Interviewer: One lysine stands out at this site, because three different side chains of the starting binder meet on it. The target is an ArsC/Spx/MgsR family protein from Streptomyces, and the binder is an 81-residue minibinder. The sequence shown may be only one domain of the target: MEIWINPACSKCRSALTLLDAEGADYTVRRYLEDVPSEDEIREVLGRLGLEPWDITRTSDALAKETGVRDLPREETDGARARWIAHLAAHPKLIQRPIITAEDGTAVVARSEEAVRDALLRSGGAGRE
The starting binder is: SVEEKIYEYDPLIDELLYEVVDAGIPISSEEMEEIVKEMIKKGHTKEHLIKLIKYAKENPEELKKKKNPSELLDLFIKVLQ

Computed backbone of the complex, before any changes:
């Protein structure tokens, strides 16, 4: 189980606290320091079953500043590629945390339910 | 707790942030989350956030007058009175 973390994000801290309490084994990706490539973002979107605009923090001031709000939301390879390139260039716009479960699926883990779903898909970590 | 309500209110916080940024205030999601945490500590609810979203859509010029998160919080409290 891998989790994409921004330490400044309260939902990231809440997710880690819950995983630790459940005795989960996970690895941390600090995606603002170890920036995901366009291919990594594309792979993660496939595991999520989502479009790139579904994991973009479009409400944030940075989204307005960088122009991501003006990108077309078309279900075409060209539009997806533009959003993915934008996220790779501005990794702060990636919604977090993202958990990749052991079954190869992923979730945007912004609720206790979503964190617990990822844990169940990882075979449920034993308590210590 | 405040953190549990932040989880619960996340879609509304996100919508409010969008409207505030659209009006021209360059506020981050972290700053908006802190604003909403303060509102929760004062007893504000989901219904109050919904009212603020409506207010923000209808009053972009009043939002534009606010320079920082503290002034924005003060406006929100006045609107909910």
């Amino acid at each position: 189980m891998e989790i994409w973390i921004n330490p400044a994000c309260s939902k990231c801290r809440s997710a880690l606290t819950l995983l630790d309490a459940e005795g989960a084994d996970y690895t941390v990706r600090r995606y603002l320091e170890d920036v995901p490539s366009e291919d990594e973002i594309r792979e993660v979107l496939g595991r999520l079953g989502l479009e790139p605009w579904d994991i973009t923090r479009t409400s944030d001031a940075l989204a307005k500043e960088t122009g991501v709000r003006d990108l077309p939301r078309e279900e075409t390879d060209g539009a997806r590629a533009r959003w993915i390139a934008h996220l790779a260039a501005h990794p702060k716009l990636i919604q977090r945390p993202i958990i990749t479960a052991e079954d190869g699926t992923a979730v945007v883990a912004r609720s206790e339910e979503a964190v617990r779903d990822a844990l169940l898909r990882s075979g449920g970590a034993g308590r210590e | 707790s405040v953190e549990e309500k932040i989880y619960e209110y996340d879609p509304l916080i996100d919508e409010l942030l969008y409207e505030v940024v659209d009006a021209g205030i360059p506020i981050s999601s972290e700053e908006m989350e802190e604003i909403v945490k303060e509102m929760i500590k004062k007893g504000h609810t989901k219904e109050h956030l919904i009212k603020l979203i409506k207010y923000a859509k209808e009053n972009p010029e009043e939002l534009k007058k606010k320079k920082n998160p503290s002034e924005l919080l003060d406006l929100f409290i006045k609107v909910l009175q």
The lysine is the target's Lys11. What surrounds it?

Designer: The binder's Tyr7 packs against it, and the binder's Asp10 and Glu33 both form salt bridges with it. Two binder helices do most of the work. Helix 1 runs past the target's Ser59 to Lys64 and Arg69, while helix 2 reaches the target's Arg57, Asp60 and Arg96. All of this, structures and outcomes alike, comes from computer models; no experiment has checked any of it.

Interviewer: Start with Val21 on helix 1. Does Val21→Leu do anything to binding at all?

Designer: Yes, the prediction is that it weakens it, by a large margin, so the starting design remains the working design. Val21 packs on the target's Asp60, Ala61, Lys64 and Arg69, and its backbone hydrogen-bonds to Lys64. With leucine, the model finds no placement it trusts. Leucine is just as greasy but slightly larger, so the likely problem is room.

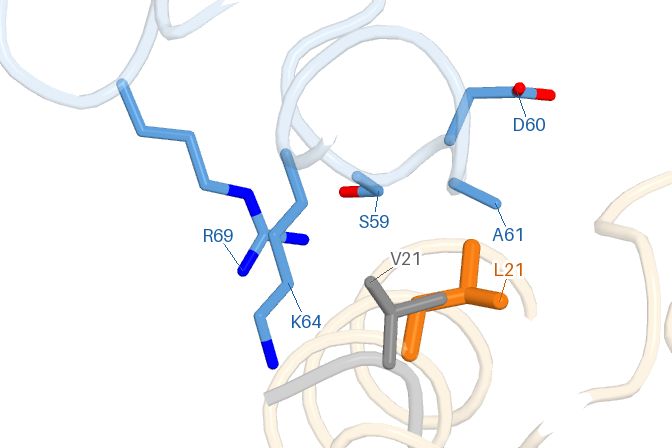
Val21→Leu laid onto the earlier design's pose, with the old side chain gray, the new one orange and the target's Ser59, Asp60, Ala61, Lys64 and Arg69 blue. Here and below, any dashes link polar atoms that lie close in one sampled model; only those that persist from model to model count as bonds in the text.

Interviewer: Near the start of the same helix, does Ile6→Phe confer improved recognition of the target?

Designer: No; predicted recognition is essentially unaffected, and the working design stands. Ile6 only grazes the target's Lys11, whereas phenylalanine packs against it. The binder's Glu3 also gains a hydrogen bond to the target's Ser14, but the binder's Val21 loses its packing on Asp60. Perhaps the gains and the loss cancel.

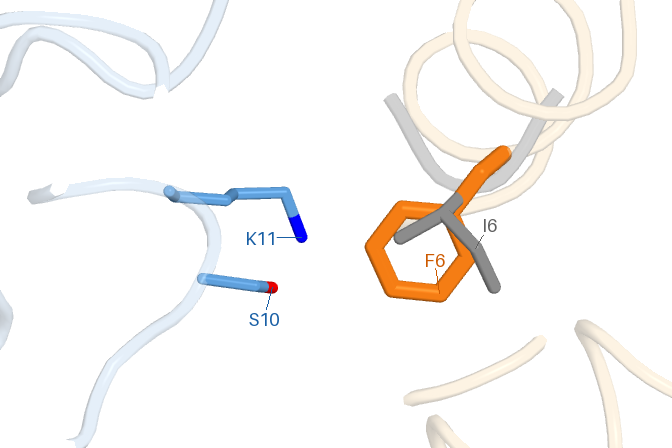
Ile6→Phe beside the target's Ser10 and Lys11.

Interviewer: Turn to helix 2, where Glu30 sits between charges. Assess whether Glu30→Trp damages binding to the target.

Designer: It does; binding is predicted to suffer, and the mutation is dropped. Glu30 forms salt bridges with the target's Arg57 and Arg96, though it also sits near the like-charged Asp60. The tryptophan has no reliable modelled position. It is neutral, so it cannot replace those salt bridges, which probably explains the loss.

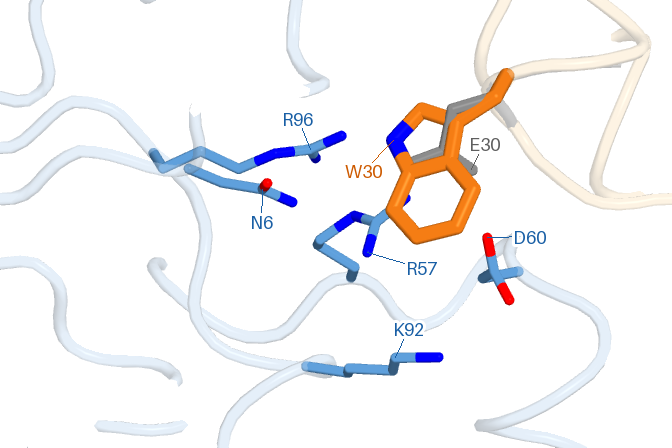
Glu30→Trp laid onto the earlier design's pose, near the target's Asn6, Arg57, Asp60, Lys92 and Arg96.

Interviewer: Had the designers chosen Ser29→Val plus Glu30→Gln, would the binder have held onto the target more firmly?

Designer: No, less firmly, according to the model, so neither mutation is kept. In the working design, Ser29 hydrogen-bonds to the target's Arg57 and Asp60, with a further bond from its backbone to Asp60, and Glu30 holds the two arginines. The variant's pose is too uncertain to read. Valine cannot hydrogen-bond through its side chain and glutamine carries no charge, so either change could contribute; the pair doesn't say which matters more.

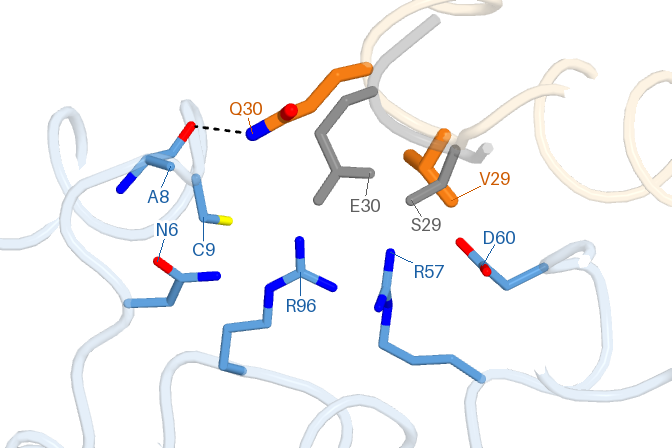
Ser29→Val plus Glu30→Gln near the target's Asn6, Ala8, Cys9, Arg57, Asp60 and Arg96.

Interviewer: In the loop between the helices, does Pro26→Trp do anything to binding at all?

Designer: Not really; the prediction is neutral, and the working design stays as it is. Pro26 makes only slight contact with the target's Ala61. Tryptophan packs on Ala61 and on Glu65 as well. That extra surface brings no visible benefit, and the contacts don't show why.

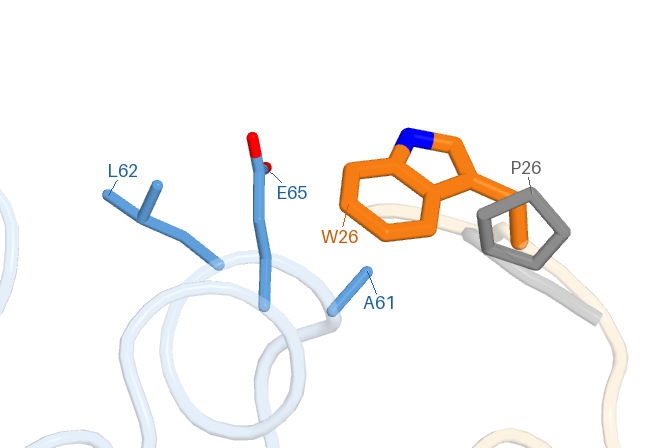
Pro26→Trp beside the target's Ala61, Leu62 and Glu65.

Interviewer: Back to the lysine. Does Asp10→Asn confer improved recognition of the target?

Designer: No, recognition is expected to worsen, and aspartate stays. On helix 1, Asp10 forms salt bridges with the target's Lys11 and Arg110. Asparagine is nearly the same size but has no charge, so losing the attraction to two positive residues is the likely cause. The model is unsure where the asparagine settles.

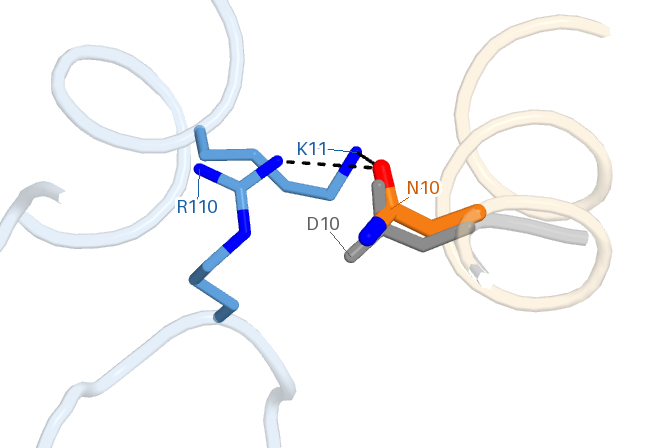
Asp10→Asn facing the target's Lys11 and Arg110.

Interviewer: Position 21 again, now with a longer, flexible side chain. Assess whether Val21→Met damages binding to the target.

Designer: It does; binding is predicted to suffer badly, and valine is retained. The contacts at stake are the same: packing on the target's Asp60, Ala61, Lys64 and Arg69, plus the backbone bond to Lys64. Methionine is also hydrophobic, yet no dependable pose emerges. As with leucine, extra length appears to be the trouble.

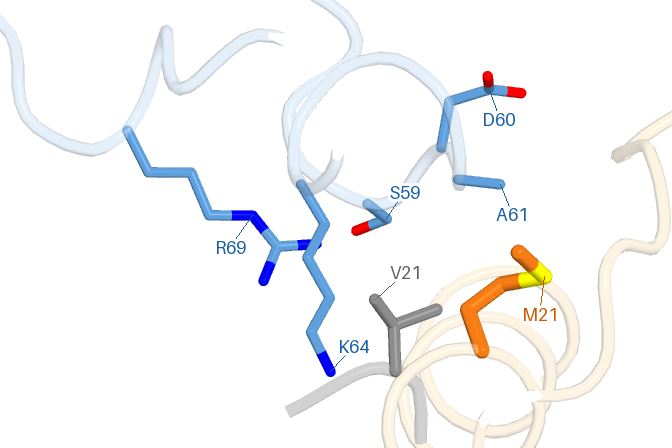
Val21→Met near the target's Ser59, Asp60, Ala61, Lys64 and Arg69.

Interviewer: Had the designers chosen Val21→Lys, would the binder have held onto the target more firmly?

Designer: No, much less firmly, in the model's estimate, so this variant is set aside too. Lysine is long, and it brings a positive charge towards the target's Lys64 and Arg69. Asp60 is nearby and negative, but that evidently doesn't compensate. Size and repulsion may both count, though the modelled pose is too shaky to separate them.

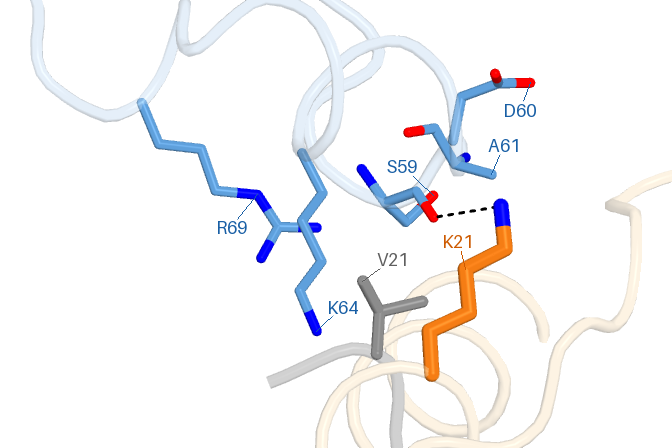
Val21→Lys near the target's Ser59, Asp60, Ala61, Lys64 and Arg69.

Interviewer: Next door on helix 1, does Asp22→Ala do anything to binding at all?

Designer: Yes, it is predicted to weaken it, and the aspartate is kept. The puzzle is that Asp22's one listed contact, a hydrogen bond to the target's Lys64, comes from its backbone, which alanine also has. The contacts therefore don't explain the loss, and the variant's own pose is too uncertain to help.

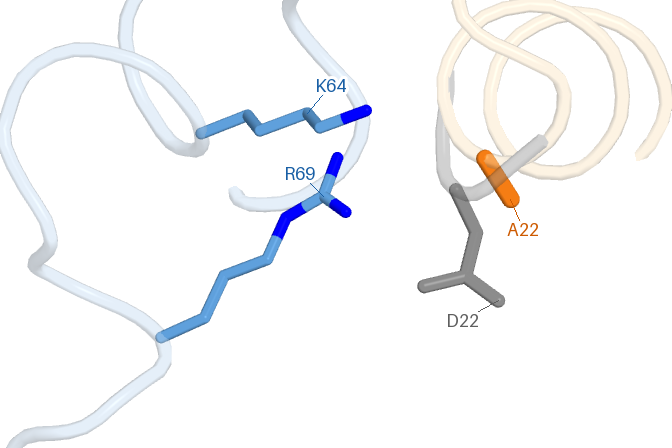
Asp22→Ala near the target's Lys64 and Arg69.

Interviewer: Now two helix 1 tyrosines at once. Does Tyr7→Arg plus Tyr18→Gln confer improved recognition of the target?

Designer: No, recognition worsens sharply in the prediction, and both tyrosines remain. Tyr7 packs on the target's Lys11, Arg110 and Ser111; Tyr18 packs on Ser59 and Arg69. The variant gives up two aromatic rings, and its arginine adds positive charge near Lys11 and Arg110, a plausible source of trouble. The two effects can't be divided, and neither new side chain is placed with confidence.

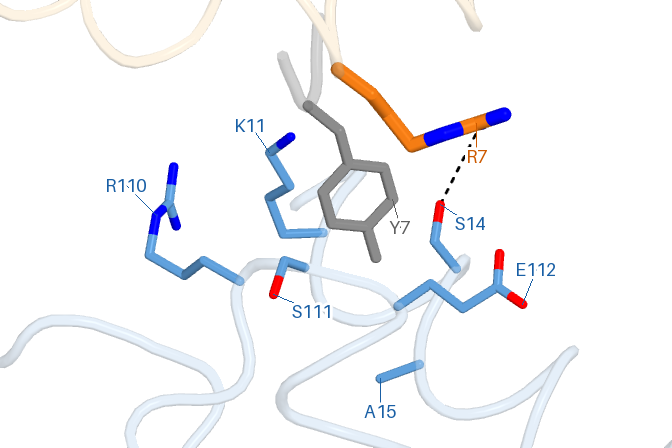
Tyr7→Arg near the target's Lys11, Ser14, Ala15, Arg110, Ser111 and Glu112.

Interviewer: Assess whether Val21→Met plus Glu33→Tyr damages binding to the target.

Designer: It does; the predicted loss is large, and the working design is unchanged. On helix 2, Glu33 hydrogen-bonds to the target's Ser10 and forms a salt bridge with Lys11, which an uncharged tyrosine cannot do. But Val21→Met is already far worse alone, so this variant says little about Glu33. Neither new side chain has a trustworthy position.

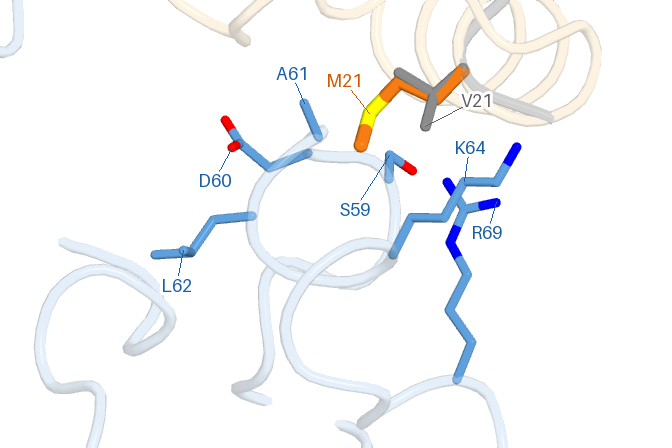
Val21→Met, from the variant that also carries Glu33→Tyr, laid onto the earlier design's pose near the target's Ser59, Asp60, Ala61, Leu62, Lys64 and Arg69.

Interviewer: Had the designers chosen Ser29→Lys, would the binder have held onto the target more firmly?

Designer: No, far less firmly, the model suggests, so serine stays. Ser29 lies at the start of helix 2, bonded to the target's Arg57 and Asp60. A lysine could in principle attract Asp60, but it is much bulkier and shares its charge with Arg57. Either could be the reason; the model can't place the side chain well enough to tell.

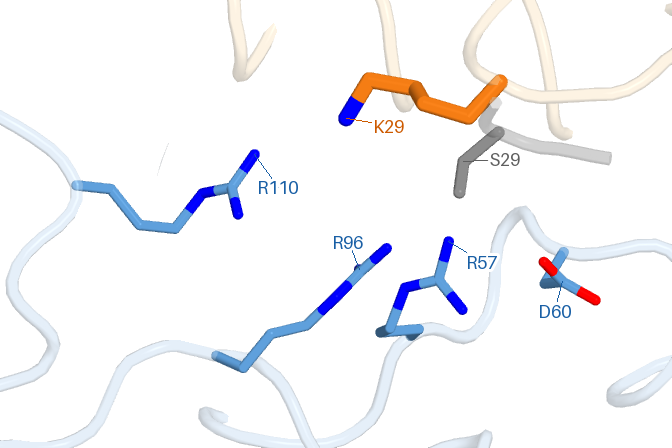
Ser29→Lys near the target's Arg57, Asp60, Arg96 and Arg110.

Interviewer: Does Glu3→His plus Glu33→Phe do anything to binding at all?

Designer: Yes, it is predicted to weaken it, and neither mutation is carried forward. Glu3 has no steady contact with the target in the working design, while Glu33 bonds to the target's Ser10 and Lys11. Phenylalanine cannot form that salt bridge, which makes it the likelier culprit, but the two changes aren't tested apart. The new pose is again unreliable.

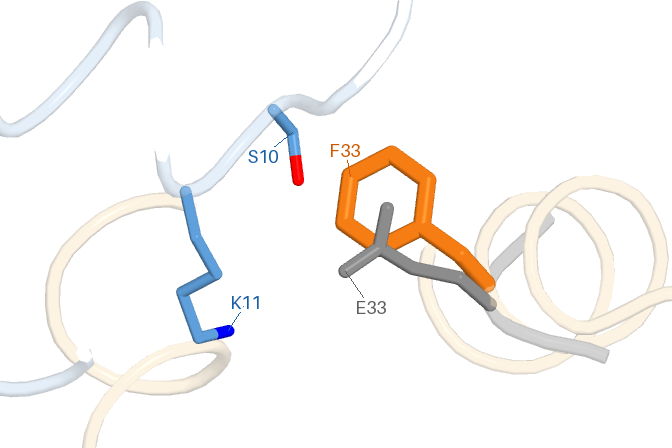
Glu33→Phe, from the variant that also carries Glu3→His, beside the target's Ser10 and Lys11.

Interviewer: Position 29 once more, this time with the side chain removed. Does Ser29→Gly confer improved recognition of the target?

Designer: Yes, predicted recognition improves by a large margin, and this variant becomes the working design. The side chain's hydrogen bonds to the target's Arg57 and Asp60 disappear, while the backbone bond to Asp60 survives. So a gain arrives with fewer listed contacts. One reading is that space is tight here, and having no side chain is worth more than the bonds serine makes.

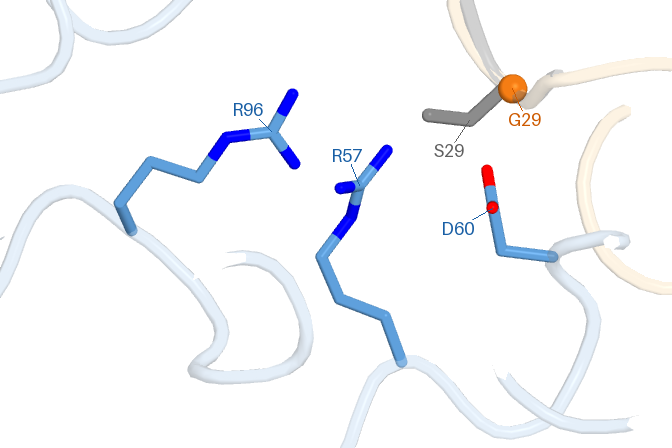
Ser29→Gly near the target's Arg57, Asp60 and Arg96.

Interviewer: With Gly29 in place, assess whether Asp10→Thr damages binding to the target.

Designer: It does; binding is predicted to suffer heavily, and Asp10 stays. In the new working design, Asp10 packs on the target's Lys11 and keeps salt bridges to Lys11 and Arg110. Threonine leaves only glancing contact with both, and the binder's Asp14 loses a hydrogen bond to the target's Ser59. As with asparagine, the missing negative charge is the likely cause.

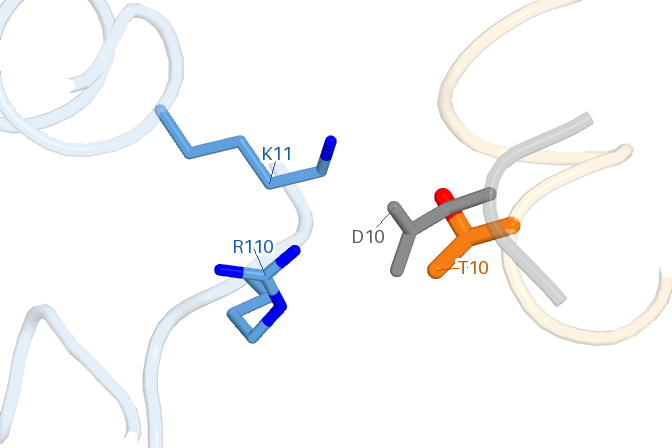
Asp10→Thr facing the target's Lys11 and Arg110.

Interviewer: Had the designers chosen Tyr7→Trp, would the binder have held onto the target more firmly?

Designer: Yes, more firmly, by the model's estimate, and the mutation joins Gly29 in the working design. Tyr7 packs on the target's Lys11, Ser14, Arg110 and Ser111. Tryptophan keeps Lys11, Ser14 and Ser111, and trades Arg110 for Glu112. The larger aromatic surface probably suits this patch.

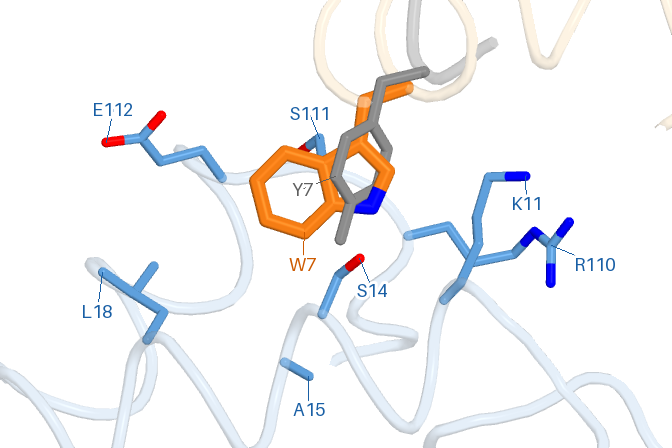
Tyr7→Trp near the target's Lys11, Ser14, Ala15, Leu18, Arg110, Ser111 and Glu112.

Interviewer: And does Glu3→Val plus Tyr18→Trp do anything to binding at all?

Designer: Yes, the prediction is that it strengthens it, so both mutations are carried forward. Glu3 has no steady target contact, and valine only brushes the target's Ser14. Tyr18 packs on the target's Ser59 and Arg69; tryptophan keeps both and adds Thr58. That makes the tryptophan the more visible change, but the gain belongs to the pair until each is tried alone.

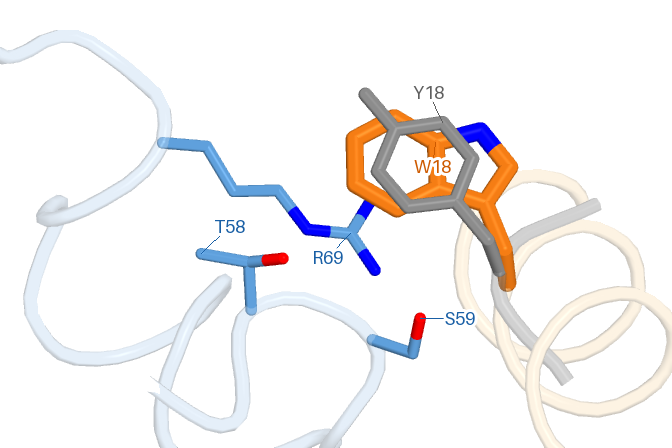
Tyr18→Trp, from the variant that also carries Glu3→Val, near the target's Thr58, Ser59 and Arg69.

Interviewer: Which design finishes on top?

Designer: That last variant, carrying Glu3→Val, Tyr7→Trp, Tyr18→Trp and Ser29→Gly. It is predicted to be far better than the starting design, and its modelled interface is confident. Its sequence is: SVVEKIWEYDPLIDELLWEVVDAGIPISGEEMEEIVKEMIKKGHTKEHLIKLIKYAKENPEELKKKKNPSELLDLFIKVLQ

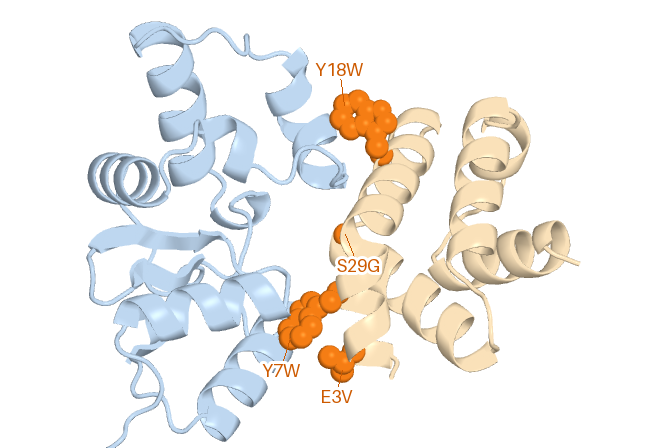
The whole final complex, with the target pale blue, the binder pale orange and the side chains that differ from the start as orange spheres.

Interviewer: So what does this target want from a binder?

Designer: The predictions favor negative charge against its positive residues. Asp10 should stay aspartate to hold the target's Lys11 and Arg110, since both neutral replacements lose. Glu30 earns its place between Arg57 and Arg96, as the tryptophan variant shows. Glu33, facing Ser10 and Lys11, looks valuable too, but it is only ever changed alongside another residue.

They also favor broad aromatic side chains on helix 1. Tryptophan at 7 is supported on its own; tryptophan at 18, over Thr58, Ser59 and Arg69, is supported only together with Val3.

Interviewer: And what is best avoided?

Designer: Bulk in the tight places. At 21, valine beats leucine, methionine and lysine, so a compact hydrophobic residue is the favored choice beside Ala61 and Lys64. At 29, glycine does best, lysine does very badly, and valine loses in a variant that also changes Glu30. Asp22 is best left alone, though its contacts don't reveal why.

Extra contact isn't a goal in itself either: larger aromatics at 6 and 26 touch more of the target without any predicted gain. The favored recipe is acids for the target's lysine and arginines, wide rings where helix 1 has room, and small residues where the two chains press close.